Recognition of the ATP synthase epsilon chain by an antibody Fv

A tryptophan, the only one in the ATP synthase epsilon chain of Helicobacter, lay in a loop beside the strands that formed much of this binding site. The binder was an antibody Fv, numbered here sequentially along each chain. All structures and binding outcomes were computational estimates, and none was measured.

Target sequence: MEEMKVNITTPEGTIFDQEATSVTLPGIDGEFGVQYNHCDLVTLLKGGVIEIIKNDGAVELVAIDWGYAKVNAHSVDILAHGASALCGDVAQNLAKAKELLQKASMDNIGIASALYKLDKSANKA

Starting binder: VH: EVQLVESGGGLVQPGRSLRLSCTTSGFTLSDYIISWFRQAPGKGLEWVGFILKILGRLTAEYAAFVKGRFTISRDDSRSIAYLQMTSLKPEDTAVYYCSRLDPRTLIMKYWGQGTLVTVSS VL: DILMTQTPLSLSVTPGQPASISCKSSQSLSYTDGNAALYWYLQKPGQSPQLLIYEASNRASGVPERFSGSGSGTDFTLKIRRVEAEDVGVYYCMQLLLVPITFGQGTKVEIK

Predicted structure:
Amino acid sequence: MEEMKVNITTPEGTIFDQEATSVTLPGIDGEFGVQYNHCDLVTLLKGGVIEIIKNDGAVELVAIDWGYAKVNAHSVDILAHGASALCGDVAQNLAKAKELLQKASMDNIGIASALYKLDKSANKA
Amino acid sequence: EVQLVESGGGLVQPGRSLRLSCTTSGFTLSDYIISWFRQAPGKGLEWVGFILKILGRLTAEYAAFVKGRFTISRDDSRSIAYLQMTSLKPEDTAVYYCSRLDPRTLIMKYWGQGTLVTVSS
Amino acid sequence: DILMTQTPLSLSVTPGQPASISCKSSQSLSYTDGNAALYWYLQKPGQSPQLLIYEASNRASGVPERFSGSGSGTDFTLKIRRVEAEDVGVYYCMQLLLVPITFGQGTKVEIK
Repeated sequence: MEEMKVNITTPEGTIFDQEATSVTLPGIDGEFGVQYNHCDLVTLLKGGVIEIIKNDGAVELVAIDWGYAKVNAHSVDILAHGASALCGDVAQNLAKAKELLQKASMDNIGIASALYKLDKSANKA
Repeated sequence: EVQLVESGGGLVQPGRSLRLSCTTSGFTLSDYIISWFRQAPGKGLEWVGFILKILGRLTAEYAAFVKGRFTISRDDSRSIAYLQMTSLKPEDTAVYYCSRLDPRTLIMKYWGQGTLVTVSS
Repeated sequence: DILMTQTPLSLSVTPGQPASISCKSSQSLSYTDGNAALYWYLQKPGQSPQLLIYEASNRASGVPERFSGSGSGTDFTLKIRRVEAEDVGVYYCMQLLLVPITFGQGTKVEIK
């Protein structure tokens, strides 16, 4: 399978720099998906959750308040203004993620969707 | 009160350079995206480019027709954004606007009054 | 690049009558159910653009209720229920889904 490299850089440094099968990004019009060999695009990201499906099928979630994405056939490069990944101390990072999303000035539907994903992921971990 | 004021327009010969300023007030410039637009006399609006600050770094994107000739920059401590134009052509003649794009809401409500650039022999 | 096409390009309206402006994009401005990345601006004579509608259907603050936006996917409409003299100017649709940001050609609205 041809590889797509995903890089997520935040104020705390690079928090993801691995290959992935797909990435779901919080665009202005809602979520959109990226896979290997996606057409080139540059877009702004709203507050929401980045969902990464790794090559082994594992799912990682990163909450962001807003960001910037460059996509080409081989890579997805994301700069997040603020971010919280659900790894390490899950309870602490979940609380940070919820705080971040509420400060992002998201609409009611977007906030509800993002919080649902975070709560669902945290309960399965 | 949010304000943006463009300045630095004028008459300039083809091939020359000109720097426009977008002086901002009423908000913290580093929290926002500054976007430049232009409008040739009697024509529609065109996007020129924008600049954002993320991770302490400035990132800019540009329209293809200005590629390599225009540079957007800003000085957050002075609350000023700039549009540096080089290798100017007669088709660059336009009123140039700056506007504030809120990266959280993606609403672009506030625009300056514009500054006229005329590129003519 | 996303091409934005407005129709009509010019519109002459009797005061108090409705007006309708169409904007079509070369690709969907919406990937899921939700608001599209579509904006409407009015540029009155001699003025800078002013925001009327954001995300296809939301009126910006201070914009009269006679203005409404609708549409999804690639087809969008701006309606003015009863045109007033101060509504004269050029109306633009704009997309913010992808860089580069692009505009329709503009629709000039005049009073008969």

In the starting model, heavy L52, I54, P103 and R104 surrounded the tryptophan, target W66. The light chain lay against target I28 and D29 and along the strand from L41 to T43. In each round a variant was made from the best design so far, the incumbent, and compared with it.

1. Heavy F50→Y + light Y39→I: predicted binding went down sharply. Heavy F50 had rested against target Y68, and light Y39 against target I28. The first mutation added a hydroxyl to a nonpolar ring, while the second replaced a ring with a shorter, branched side chain. Either could have disturbed the packing, but the variant gave no reliable pose and the effects could not be separated. The starting design remained the incumbent.

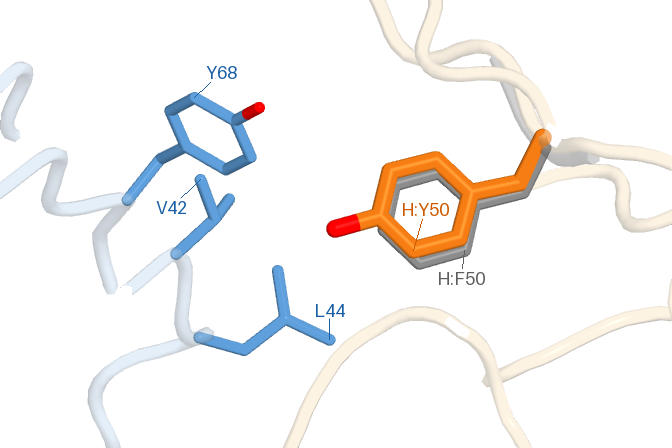
Heavy F50→Y laid onto the earlier pose near target V42, L44 and Y68, with the old side chain gray, the new one orange and target residues blue. Each close-up shows one of several predicted models, with close polar atoms joined by dashes; some don't hold up in repeat predictions, and the text doesn't count them.

2. In the presence of heavy L55→A + light Y31→D, modelled binding appeared greatly diminished, and the pair was dropped. Heavy L55 had covered target T9, T10 and P11. Light Y31 had lain against target D29 and F32, with a backbone hydrogen bond to D29. Alanine shortened the first side chain, and aspartate brought a negative charge toward an acidic target loop. Repulsion was plausible, although no dependable pose emerged and neither mutation could be singled out.

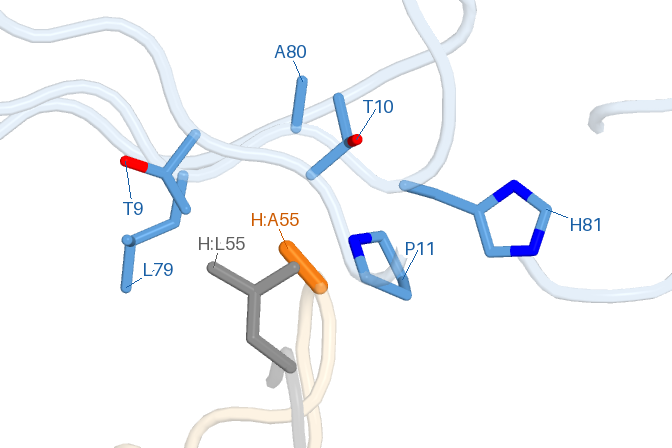
Heavy L55→A beside target T9, T10, P11 and L79.

3. The binder bearing heavy I54→K + light S30→T was predicted to engage the target far less tightly than the incumbent, and was discarded. Heavy I54 had nestled against target W66, G67 and L79, whereas light S30 only grazed target D29. A lysine charge in that largely nonpolar setting seemed the likelier liability. This remained an inference, since the mutations came together and the complex could not be placed with confidence.

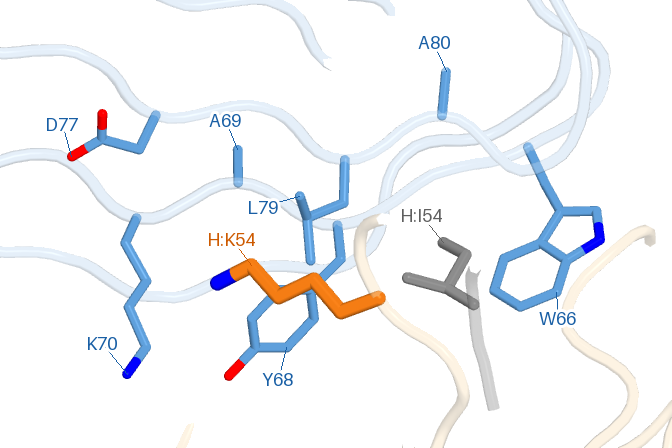
Heavy I54→K laid onto the earlier pose near target W66, Y68 and L79.

4. It would seem that light L98→W left the computed affinity much lower. The leucine, in CDR-L3, had met target L41, and its neighbors light L97 and V99 made backbone hydrogen bonds to target T43 and V42. Such bonds need close approach, which a bulky indole may have prevented. No credible pose was obtained to confirm this, and the leucine stayed.

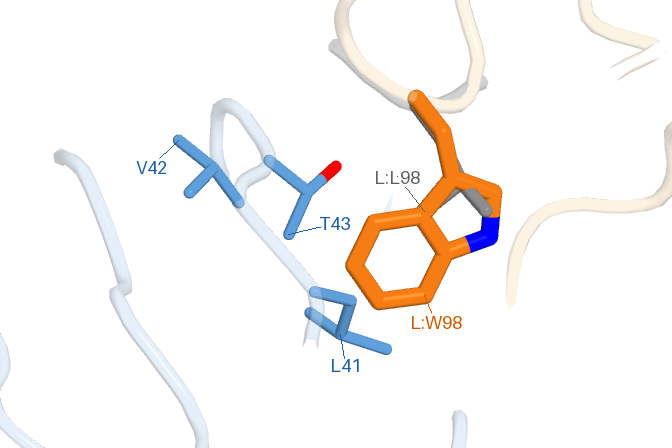
Light L98→W laid onto the earlier pose beside target L41, V42 and T43.

5. Light Y31→R: expected binding fell steeply. Arginine might have complemented target D29 and E31, yet the variant found no convincing pose. The mutation removed the ring that had lain against target D29 and F32 and supplied a long, charged side chain that is costly to strip of water. Opposite charge was apparently not enough at this loop, and the incumbent stood.

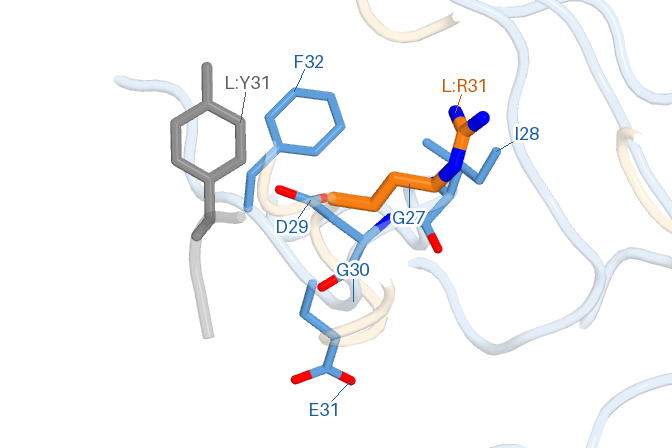
Light Y31→R laid onto the earlier pose near target D29, G30, E31 and F32.

6. With heavy L106→F + light L98→W present, predicted binding appeared much weaker, and neither was kept. Heavy L106 had fitted among target I28, L44 and K46, and light L98 against target L41. Both leucines gave way to larger, rigid rings, and the pose became uncertain. Because the tryptophan alone had caused a similar loss in round 4, little could be learned about the phenylalanine.

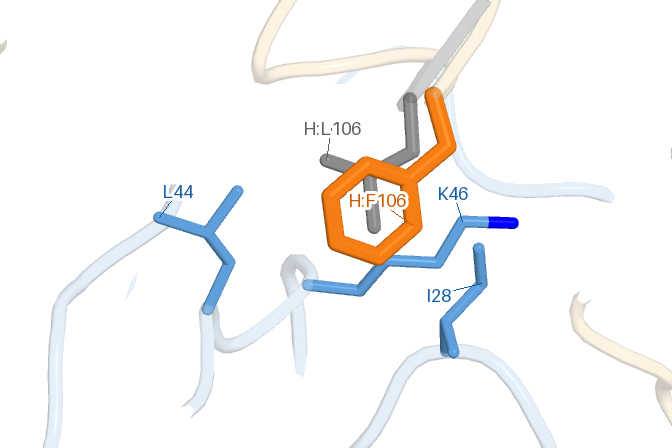
Heavy L106→F laid onto the earlier pose among target I28, L44 and K46.

7. The binder bearing heavy L52→M + light Y31→Q engaged the target more tightly in the prediction, and became the incumbent. Heavy M52 kept the leucine's contacts with target W66 and Y68 and also reached target L44, as a flexible, unbranched side chain might. Light Q31 gave up the tyrosine's contacts with target D29 and F32, settled against G30 and hydrogen-bonded to the backbone of E31. A neutral amide may have suited this loop because it could bond to exposed backbone without introducing a charge. Elsewhere, light N35 gained a hydrogen bond to target D107, and light L97 met target I28. The credit belonged to the pair, as neither mutation was tested alone.

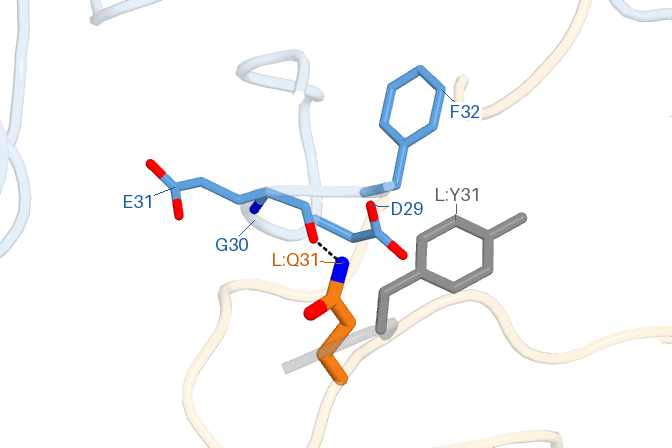
Light Y31→Q beside target D29, G30, E31 and F32.

8. Heavy R104→S seemed to leave the predicted affinity far lower. The arginine, in CDR-H3, had formed a salt bridge with target D65 while lying against W66. Serine had neither the charge nor the reach for those roles, and the variant lacked a trustworthy pose. This single mutation suggested that the arginine was an anchor, and it was retained.

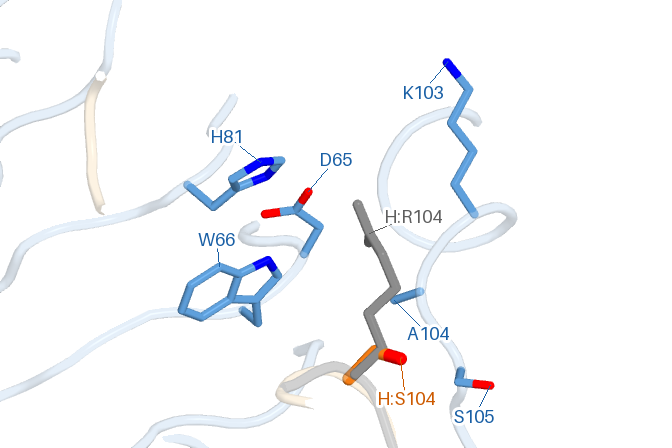
Heavy R104→S laid onto the earlier pose near target D65 and W66.

9. Heavy R104→Y + light Q31→D: computed binding dropped heavily, and the incumbent was unchanged. Tyrosine could in principle have stacked on target W66, but it could not replace the salt bridge to D65. Aspartate at light 31 could not donate a side-chain hydrogen bond to the backbone of target E31, and it faced acidic neighbors. Both concerns agreed with earlier rounds, but the unresolved pose left their shares unknown.

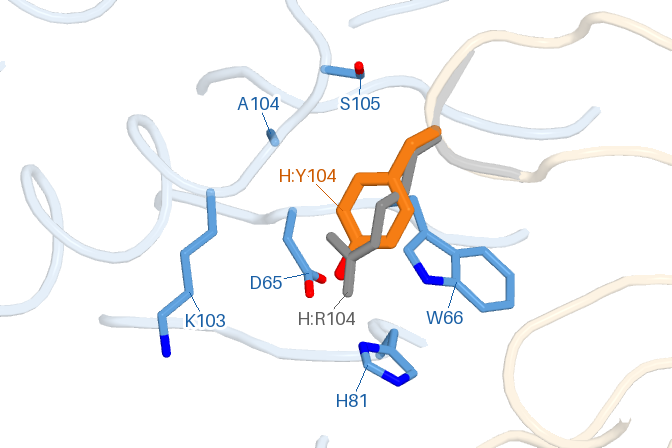
Heavy R104→Y laid onto the earlier pose near target D65, W66 and H81.

10. In the presence of heavy I33→G + light G34→L, modelled binding appeared severely reduced, and both were set aside. Glycine removed the heavy-chain side chain that had touched target L44. Light G34 had made no lasting target contact, but leucine there could have crowded CDR-L1 or altered its turn. No reliable pose was available to distinguish lost packing from a distorted loop.

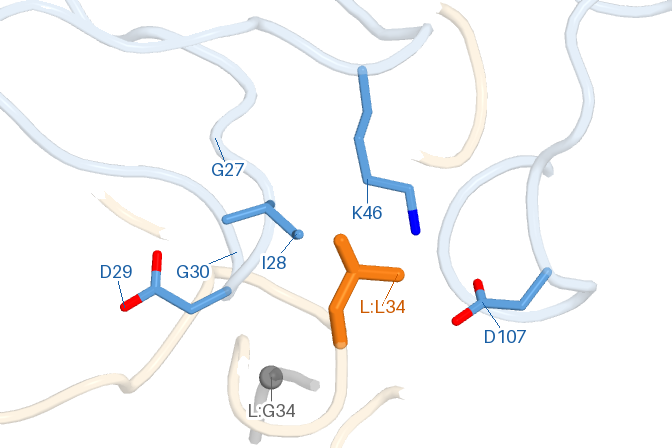
Light G34→L laid onto the earlier pose near target I28, D29 and D107.

11. The binder bearing light A37→I + light L98→V was expected to hold the target far less tightly than the incumbent, and was not pursued. Light A37 had met target I28, where isoleucine demanded more room. At light 98, valine offered less reach toward target L41. Both mutations preserved nonpolar character, so shape was the probable difficulty, though the pose was too uncertain to show at which position.

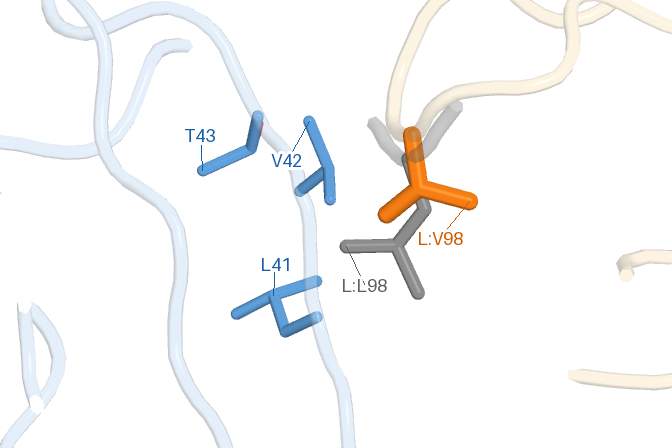
Light L98→V beside target L41, V42 and T43.

12. It would seem that light E55→P left the predicted affinity about where it was. The glutamate, in CDR-L2, had formed a salt bridge with target K46, whereas proline made no persistent contact. Heavy L106 also lost touch with target L44 and K46, and the bond from light N35 to target D107 disappeared. The contacts did not explain why these losses cost so little, although a salt bridge exposed to water often contributes only modestly. The incumbent kept its glutamate.

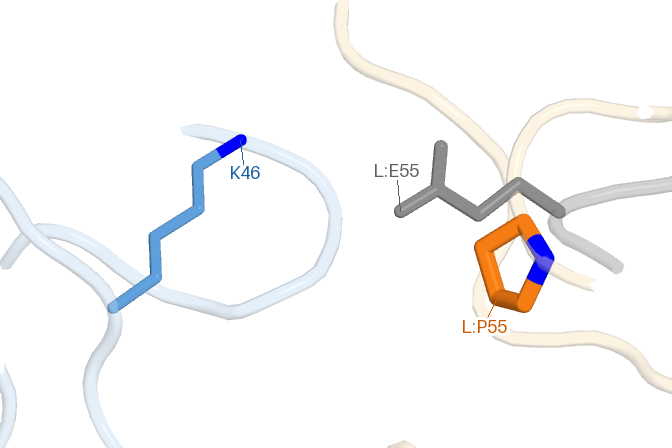
Light E55→P near target K46.

13. Heavy I54→V + light E55→I: modelled binding went down markedly, and the pair was rejected. Heavy V54 still touched target W66 and L79, but lost the isoleucine's contacts with A80 and H81. Light I55 gave up the salt bridge to target K46 and only brushed I28. Heavy L106 parted from target L44, light L96 from I28, and light N35 from D107. Since losing that salt bridge had been tolerated in round 12, suspicion fell on the shortened heavy side chain, although the isoleucine at light 55 may have done harm of its own.

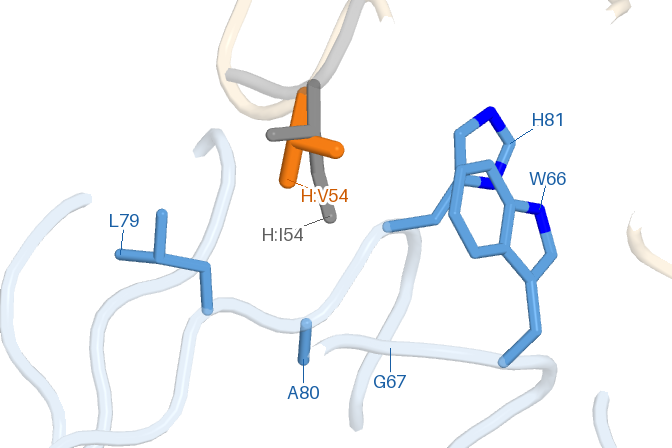
Heavy I54→V beside target W66, L79, A80 and H81.

14. With heavy T59→R in place, predicted binding appeared greatly weakened. The compact threonine had sat against target Y68, next to the spot where heavy E61 hydrogen-bonded to Y68 and paired with target K70. Arginine may have crowded this arrangement or been repelled by the lysine. No well-defined pose emerged to decide the matter, and the threonine stayed.

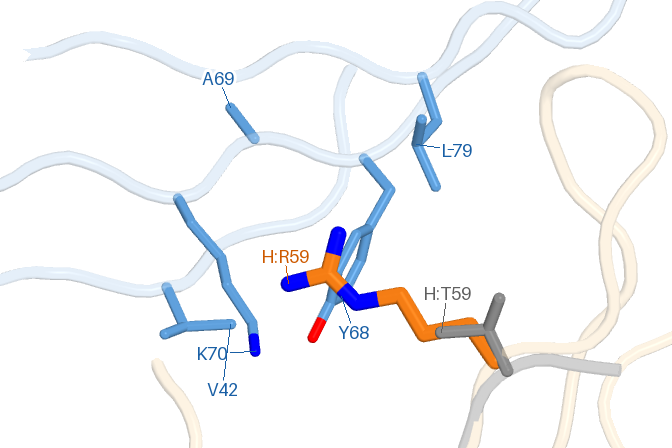
Heavy T59→R laid onto the earlier pose near target V42, Y68 and K70.

15. The binder bearing heavy L55→A was computed to engage the target more tightly than the incumbent, and replaced it. Alanine kept the contacts with target T9, T10 and L79 but released P11, while heavy I54 regained target G67. The smaller side chain may have let CDR-H2 seat more closely. That was not a full explanation, since light L96 and L97 lost target I28 and light N35 lost D107. The same mutation had accompanied a large loss in round 2, which now pointed toward light Y31→D, though the background had changed in between.

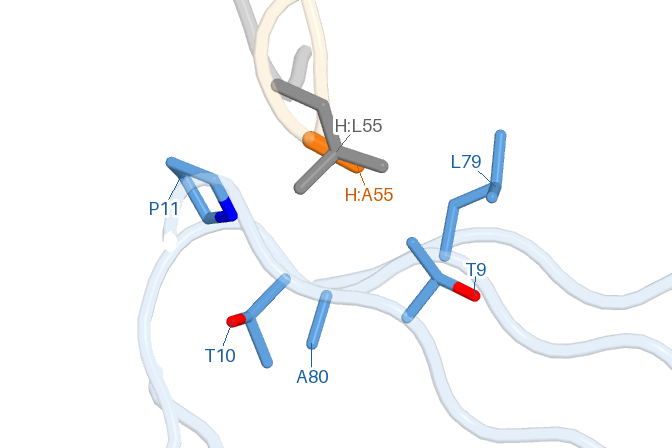
Heavy L55→A beside target T9, T10, P11 and L79.

The best design overall carried heavy L52→M + heavy L55→A + light Y31→Q. Its interface was modelled with confidence, and its predicted binding was far stronger than that of the starting design.

Final binder: VH: EVQLVESGGGLVQPGRSLRLSCTTSGFTLSDYIISWFRQAPGKGLEWVGFIMKIAGRLTAEYAAFVKGRFTISRDDSRSIAYLQMTSLKPEDTAVYYCSRLDPRTLIMKYWGQGTLVTVSS VL: DILMTQTPLSLSVTPGQPASISCKSSQSLSQTDGNAALYWYLQKPGQSPQLLIYEASNRASGVPERFSGSGSGTDFTLKIRRVEAEDVGVYYCMQLLLVPITFGQGTKVEIK

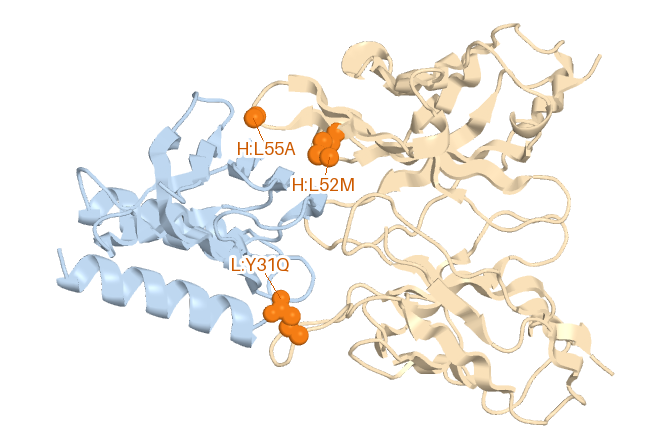
The whole final complex, with the target pale blue, the binder pale orange and the side chains that differ from the start as orange spheres.

The predictions favored a closely fitted nonpolar surface over target L44, W66, Y68 and L79, with isoleucine at heavy 33 and 54, a flexible methionine at heavy 52 and a small alanine at heavy 55. They favored arginine at heavy 104, against target D65 and W66, and a compact residue at heavy 59, beside the bonds from heavy E61 to target Y68 and K70. On the light chain, the preferred design paired a neutral amide at 31 with the backbone of target G30 and E31, and kept leucine at 98 amid the backbone bonds to target V42 and T43. The salt bridge from light E55 to target K46 appeared dispensable.

The clearest changes to avoid, on these predictions, were tryptophan at light 98, arginine at light 31 or heavy 59, and loss of the arginine at heavy 104. Aspartate at light 31 and a charged or shortened side chain at heavy 54 were also disfavored, on the weaker evidence of paired mutations.